# Mutating a nanobody against a Hyphomonadaceae HPt domain-containing protein

The site on this HPt domain-containing protein from Hyphomonadaceae posed a problem of mixed chemistry. Its largely helical surface placed aromatic and aliphatic side chains directly beside carboxylates, an arginine and a glutamine, so a binder had to cover nonpolar patches without stranding polar groups. Nothing was tested at the bench: all structures and all effects on binding were computed.

Target sequence: MVKSLFKMFNKPKKGKELLTELDVSRVVGKPAEAEDSSEETPSDESIAQSNIEVWKQNDLDLLQVTWDACRQDPSNEESGEAFRNALHNLHGASGAYGGGALTRLSGSLHQLVSGVEDFHEEAALINLHVQACRATSFGESADGVADAVCDALEFQVGMRLIG

Starting nanobody (VHH) sequence: QVQLQESGGGLVQAGGSLRLSCTTSGLTDSIRVVSWFRQAPGEEREFVGAIILSLDLTDYADSVKGRFTISRDNAKNTFYLQMNSLKTEDTAVYYCAALVYLPGGRLPFSFYWGQGTQVTVSS

The two are predicted to dock like this:
């Protein structure tokens, strides 16, 4: 799965079109490799934990909706600003949402969007990040796959920024 | 801060083999990806291959797949690019690069580059 992500990024410019078809859910947070015998104790805590999960989903939904608006009308500065704000808020809150891959993915996306001249030129890579952020809500992926996805996406962002 | 030093470049005949080394020092526990790039005269820098250290997962550019292999020796903090069946088109300056994760900084990750080593493949 992660090797396929590398191949997509390695392909010629036509490969950007292929990236829009990536099934990120197979890489991050999919139950196919889920530890069904995991001894993790579910969070059985308070109403506060339930509220945090709702807030996380709302922030992820807002990120998706604002990104979709940017893709539909790249010349609209208001949609671009809404997307930047949704992303900033998600990244800032990611520690409260459990941190981990979500913090890395939202941070990587923030670096990309802030660091390039026109982020609309990076639509395929942005879409992969948005999908990966949403996939973190499906639970833990097996065997460090989430870390590998973060590493690969951060690498691609680094390539855009020339280090 | 991470430092990278390539070695092993040189002149080799087409069909031959060469092994490049990339020795890393500094924040080696923070390195997430090690990669190889190359740049021929008058061309843009081209991705050659990478290893994602969390899973030892490798991938390669189509132009070198099956001929080049990345490996590492953790005890020596060294990464290798084994280049087999070399072609004149492989002539370039080869660079290793490291993606380093630095939480809490201005940027959560940074790229570090070596100085490059020349590989020349003669016909």
């Amino acid at each position: 799965m992660v090797k396929s992500l590398f191949k997509m990024f390695n392909k010629p410019k036509k490969g950007k079109e292929l990236l829009t078809e990536l099934d990120v859910s197979r890489v991050v947070g999919k139950p196919a490799e889920a530890e069904d015998s995991s001894e993790e104790t579910p969070s059985d805590e308070s109403i506060a934990q339930s509220n945090i999960e709702v807030w996380k989903q709302n922030d992820l939904d807002l990120l998706q909706v604002t990104w979709d608006a940017c893709r539909q009308d790249p010349s609209n500065e208001e949609s671009g600003e809404a997307f930047r704000n949704a992303l900033h808020n998600l990244h800032g809150a990611s520690g409260a949402y459990g941190g981990g891959a979500l913090t890395r993915l939202s941070g990587s996306l923030h670096q990309l969007v802030s660091g390039v001249e026109d982020f609309h030129e990076e639509a395929a890579l942005i879409n992969l990040h948005v999908q990966a952020c949403r996939a973190t809500s499906f639970g833990e992926s097996a065997d460090g796959v989430a870390d590998a996805v973060c590493d690969a996406l951060e690498f691609q962002v680094g390539m855009r920024l020339i280090g | 801060q991470v430092q990278l030093q390539e070695s092993g470049g040189g002149l080799v005949q087409a069909g031959g083999s060469l092994r490049l080394s990339c020795t890393t020092s500094g924040l080696t526990d923070s390195i997430r990806v090690v990669s190889w790039f190359r740049q021929a005269p008058g061309e843009e820098r081209e991705f050659v291959g990478a290893i994602i250290l969390s899973l030892d997962l490798t991938d390669y550019a189509d132009s070198v797949k099956g001929r080049f292999t990345i490996s590492r020796d953790n005890a020596k903090n060294t990464f290798y690019l084994q280049m087999n069946s070399l072609k004149t088109e492989d002539t370039a300056v080869y660079y290793c690069a490291a993606l380093v994760y630095l939480p809490g900084g201005r940027l959560p990750f940074s790229f570090y580059w070596g100085q490059g080593t020349q590989v020349t493949v003669s016909s």

Numbering ran sequentially along each chain, without an antibody scheme. Every mutation was made in the binder, and each trial was built on and compared with the incumbent, the leading design at that point.

Initially, the binder's V33, S35, F47, L99 and F111 surrounded target F155. Its CDR2 lay against target F6, G144 and A148, while CDR3 reached target R104, Q111 and E154.

## CDR3 and the F155 face

Trial 1. Under V33->E, L107->V and F109->N, predicted binding was far worse. V33 had rested against target D151 and F155, L107 against Q111, and F109 across S108, Q111, E154, V157 and G158. The variant could not be placed reliably. A carboxylate beside D151 and reduced nonpolar bulk in CDR3 were both plausible causes.

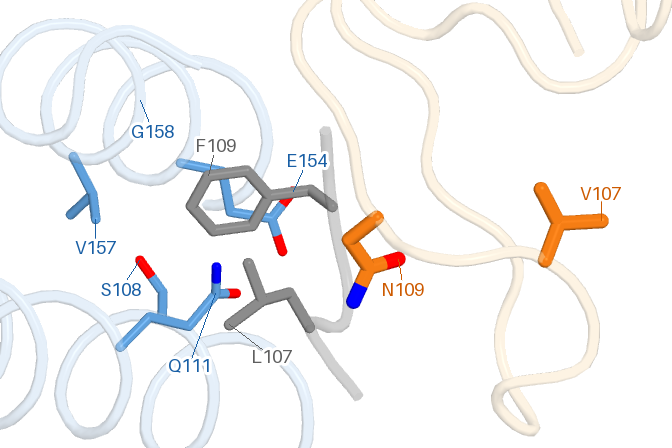
F109->N and L107->V overlaid on the incumbent's pose near target Q111, E154 and V157, with old side chains gray, new ones orange and target residues blue. Only one of the repeated predictions is pictured each time, with dashes for its possible hydrogen bonds; a bond that most other predictions lack is treated as absent in the text.

Trial 2. For the D59->Y, P108->Q variant, predicted affinity stayed about level. Y59 extended the aspartate's contact with target F6 to K7 and F9 and hydrogen-bonded to N10. Q108 stayed beside G107 and formed hydrogen bonds to the R104 backbone and, through its own backbone, to Q111. The new bonds brought no net gain, perhaps because they merely replaced bonds to water. The starting design remained the incumbent.

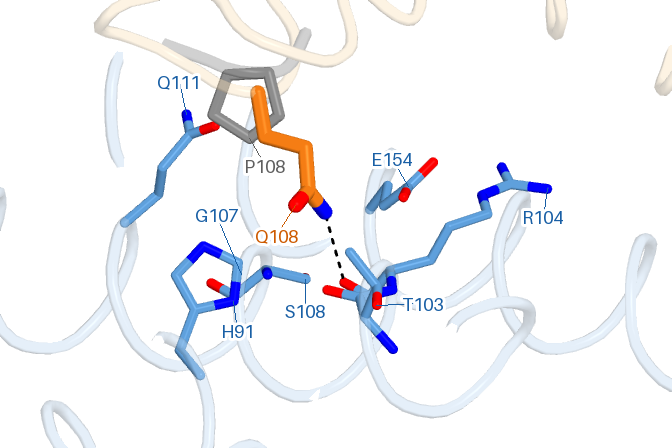
P108->Q with target R104, G107 and Q111.

Trial 3. With V33->I and L99->F, binding was predicted to be better. I33 kept target D151 and F155 and also reached F6, while F99 met E154 and F155 as the leucine had. Binder S54 lost its hydrogen bond to D151, but L55 gained V145 and L107 gained I162. Larger nonpolar side chains probably filled the space around F155 more fully, although neither could be credited alone. Both were carried forward.

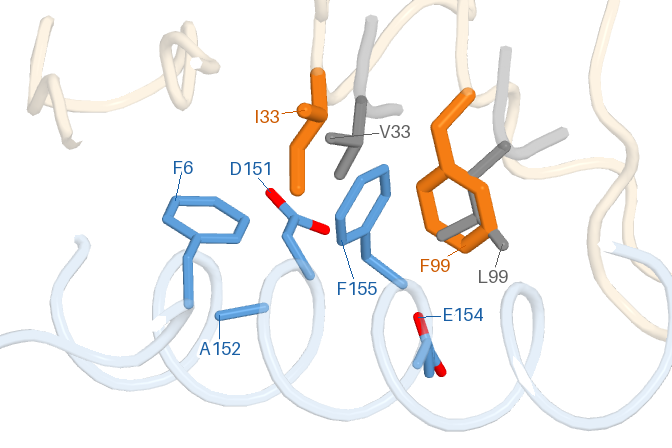
V33->I and L99->F with target F6, D151, E154 and F155.

## CDR1, CDR2 and the acidic residues

Trial 4. Making R32->T and L57->I sent predicted binding sharply down. R32 had lain against target D151, though also near the like-charged R104, whereas L57 had no stable partner. No dependable complex emerged. Removing a positive charge beside the aspartate seemed the likelier cause.

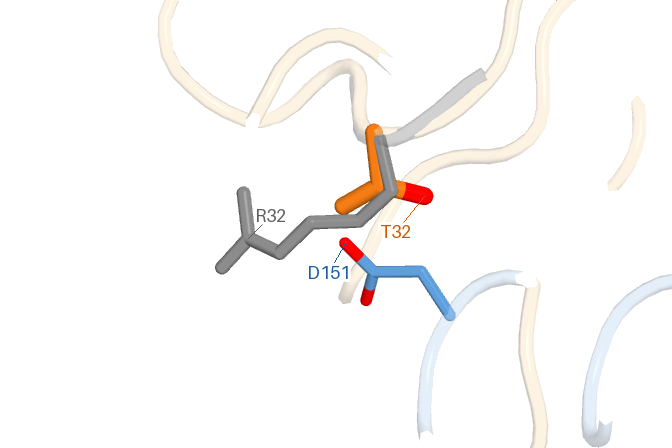
R32->T overlaid on the incumbent's pose beside target D151.

Trial 5. The computed result for I52->T and Y101->R was essentially unaltered binding. The smaller, polar T52 gave up contact with target F6 and A148. Y101 had only grazed E154, whereas R101 formed a salt bridge with it but also lay against the positive R104. Gains and losses may have cancelled, and the incumbent was kept.

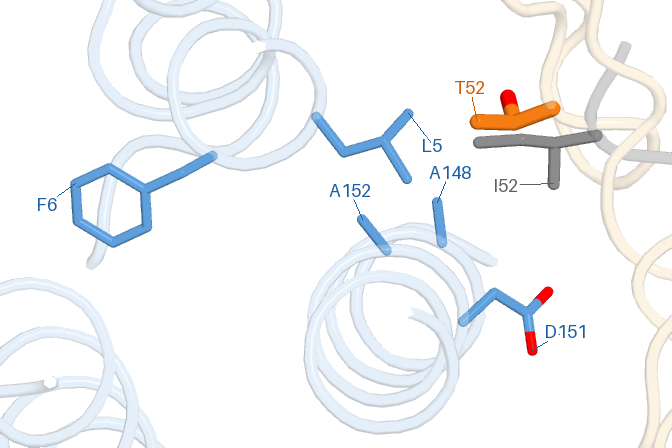
I52->T with target F6, A148 and D151.

Trial 6. What D59->E and F109->V produced was much weaker predicted binding. In the incumbent, D59 hydrogen-bonded to target S4 and touched F6, and F109 covered E154, G158 and I162. The variant's placement was uncertain. The longer acid may have disturbed the hydrogen bond, or the short, branched valine may have suited the CDR3 loop poorly.

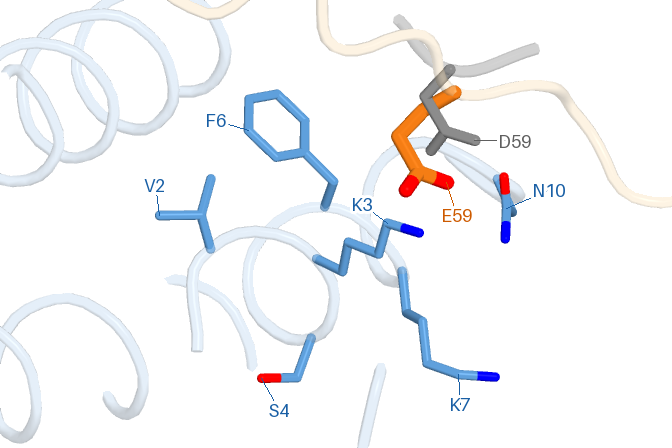
D59->E with target S4, F6 and N10.

Trial 7. Under S54->R, L57->S and L107->I, modelled binding was far worse. S54 had only skimmed the target, while R54 lay along G144 and formed salt bridges with D147 and D151. Position 57 stayed unengaged. I107 lost I162 and scarcely reached Q111, and binder L55 lost V145. The salt bridges evidently could not rescue the combination, perhaps because exposed charge pairs repaid little of the lost nonpolar contact.

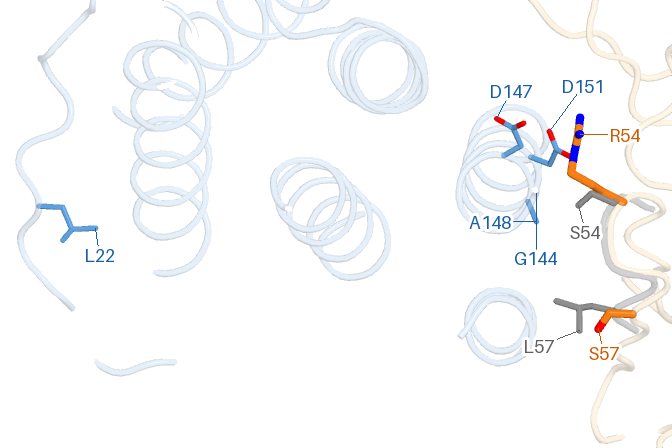
S54->R and L57->S with target G144, D147 and D151.

Trial 8. For the I52->L, F99->L, L107->R variant, predicted affinity fell. L52 retained target F6 and A148 and added D151. L99 met E154 and F155 as the phenylalanine had, and R107 kept Q111 but not I162. Binder F109 exchanged G158 for S108, Q111 and V157, and L55 lost V145. Thinner nonpolar cover over F155 and I162 was one possible explanation.

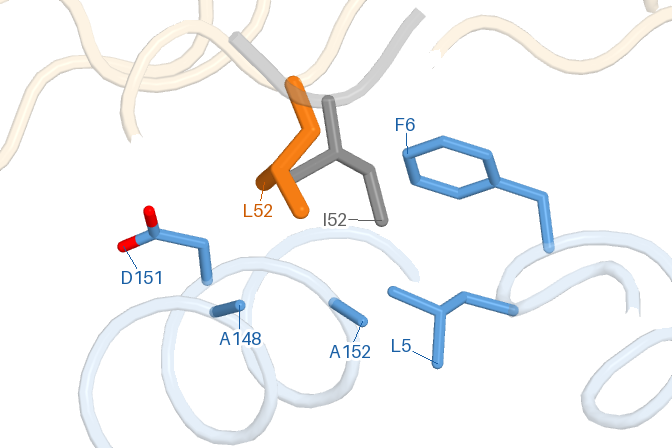
I52->L with target F6, A148 and D151.

## The nonpolar surface from F6 to I162

Trial 9. With I33->L, I52->L and F109->M, binding was expected to be far poorer, and no binding mode could be trusted. Both isoleucines had touched target F6, with I33 also against D151 and F155 and I52 against A148. F109 had spanned E154, G158 and I162. All the replacements were nonpolar, which pointed to shape. L52 had allowed a defined complex in trial 8, so suspicion fell more on the other mutations.

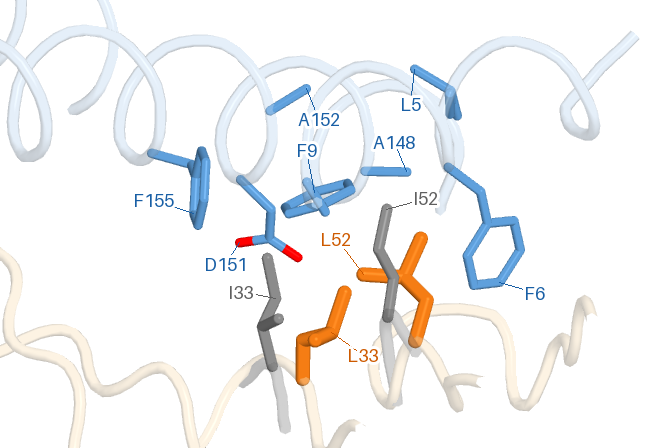
I52->L and I33->L with target F6, A148, D151 and F155.

Trial 10. Introducing S35->K and F99->P drove predicted binding steeply down. S35 and F99 had both adjoined target F155, and F99 also met E154. The model found no convincing arrangement. Lysine probably forced a long, charged chain into a tight space, while proline removed both an aromatic ring and a backbone hydrogen-bond donor.

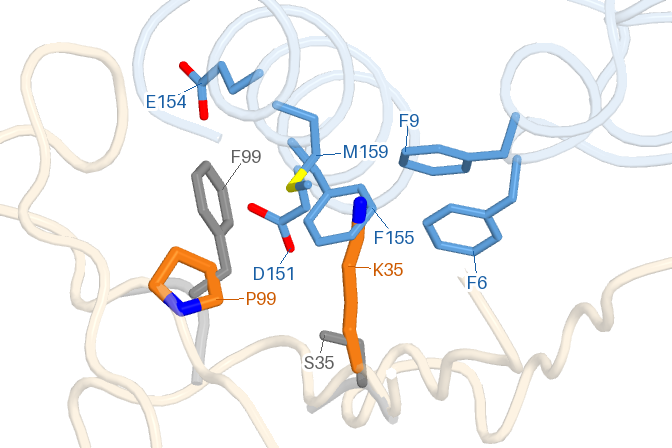
S35->K and F99->P overlaid on the incumbent's pose near target E154, F155 and M159.

Trial 11. The calculation for D56->G, L102->S and F109->Y gave tighter binding. Positions 56 and 102 had no lasting target contact before or after, and Y109 covered target E154, G158 and I162 just as F109 had. Binder L107 gained L161, while F47 and A50 lost F6. These contacts did not clearly explain the improvement, which may have involved loop conformation or one less negative charge near an acidic surface. All three mutations entered the incumbent.

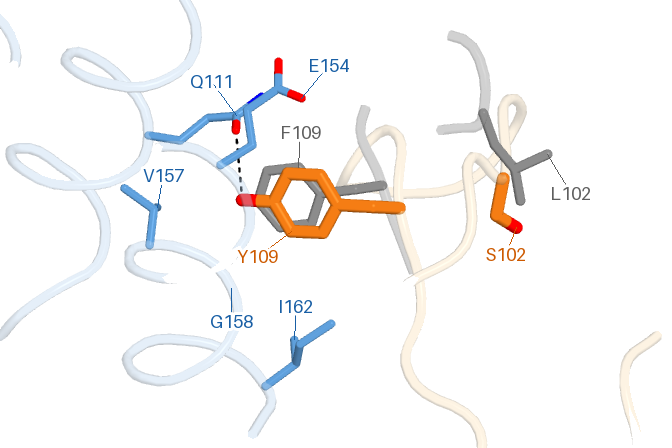
F109->Y and L102->S with target E154, G158 and I162.

Trial 12. R32->I and F99->L together produced much weaker predicted binding. By this stage R32 formed salt bridges with target D151 and E154, which isoleucine could not replace, and F99 still lay against E154 and F155. The variant had no well-defined position on the target. The result echoed trial 4, although the smaller side chain at 99 may have contributed.

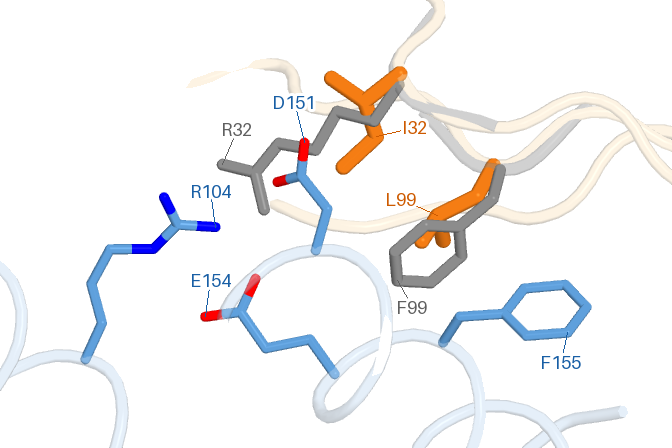
F99->L and R32->I overlaid on the incumbent's pose near target D151, E154 and F155.

## Loops at the ends of the site

Trial 13. Under I33->L and L55->F, predicted binding was far worse, and the complex could not be modelled with confidence. I33 had sat on target D151 and F155, and L55 on G144, V145 and A148. Either the altered branching at 33 or the added bulk at 55 could have been responsible, although L33 had also featured in trial 9.

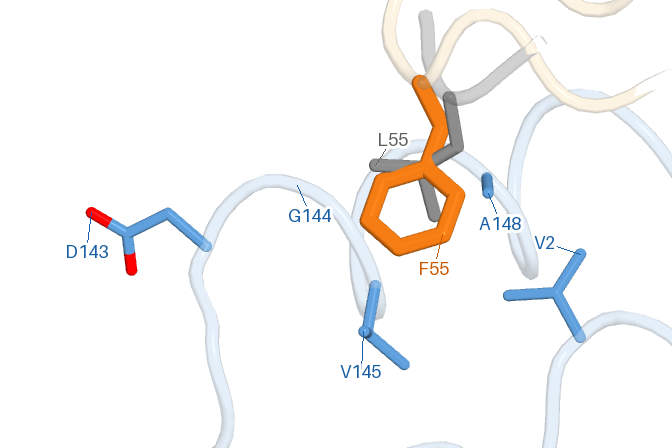
L55->F with target G144, V145 and A148.

Trial 14. For the L55->F, Y109->Q variant, predicted affinity rose. F55 kept target G144, V145 and A148, whose small side chains presumably left room for a ring. Q109 let go of E154, G158 and I162, and the binder shifted. Its A50 gained F155, L57 gained L5 and Y101 gained R104, while I52 lost A148 and L107 lost L161 and I162. Both mutations were retained. Since F55 was tolerated here, L33 became the likelier liability in trial 13. A ring at 109 proved dispensable, at least in this pose.

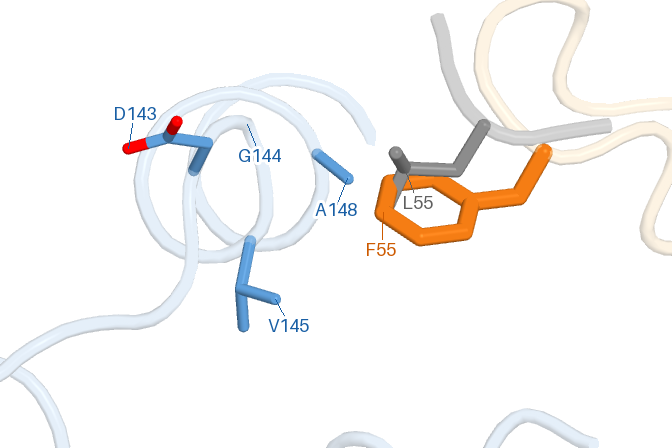
L55->F with target D143, G144, V145 and A148.

Trial 15. With F99->L and G105->L, binding was predicted to be far poorer. F99 had covered target E154 and F155, and the G105 backbone had hydrogen-bonded to Q111. No reliable complex was obtained. Leucine at 99 had allowed one in earlier designs, so the loop may have depended on glycine's conformational freedom at 105.

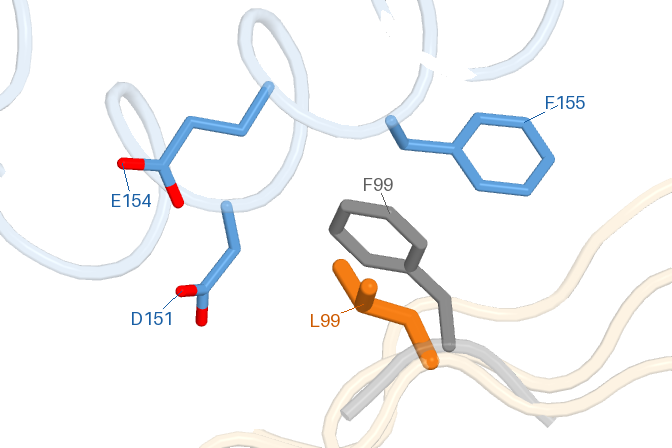
F99->L overlaid on the incumbent's pose near target D151, E154 and F155.

## The resulting interface

The trial 14 design was the best overall, with a confidently modelled interface and far better predicted binding than the start. It carried V33->I, L55->F, D56->G, L99->F, L102->S and F109->Q.

Final sequence: QVQLQESGGGLVQAGGSLRLSCTTSGLTDSIRIVSWFRQAPGEEREFVGAIILSFGLTDYADSVKGRFTISRDNAKNTFYLQMNSLKTEDTAVYYCAAFVYSPGGRLPQSFYWGQGTQVTVSS

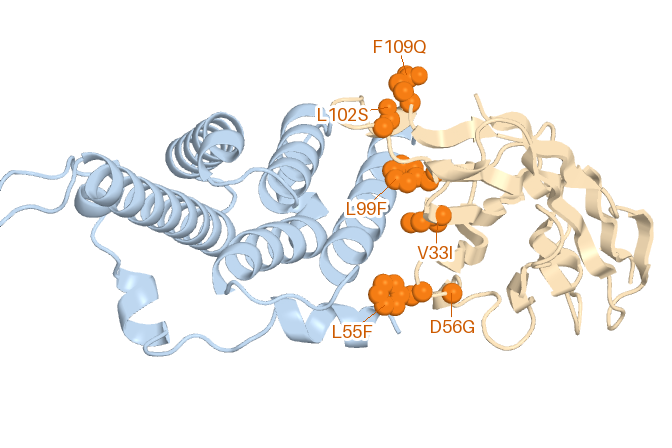
The whole final complex, with the target pale blue, the binder pale orange and side chains that differ from the start as orange spheres.

Because mutations were always combined, preferences at single positions remained inferences. The predictions favored a close-fitting, largely nonpolar enclosure for target F155: branched I33, aromatic F47, F99 and F111, and small S35 and A50. Binder F37, P108 and F111 extended this cover over target M159, L161 and I162, while F55 lay on G144, V145 and A148. At the polar edge, they favored a positive R32 paired with target D151, and G105 and L107 offering backbone hydrogen bonds to Q111. Position 109 depended on context, with an aromatic ring making contacts in the earlier pose and glutamine unengaged in the final one.

The predictions disfavored combinations that removed R32, put glutamate or leucine at 33, put lysine at 35, shrank F99, or replaced G105 or L107. Designs that added hydrogen bonds or salt bridges at the rim while surrendering nonpolar contact showed no predicted advantage.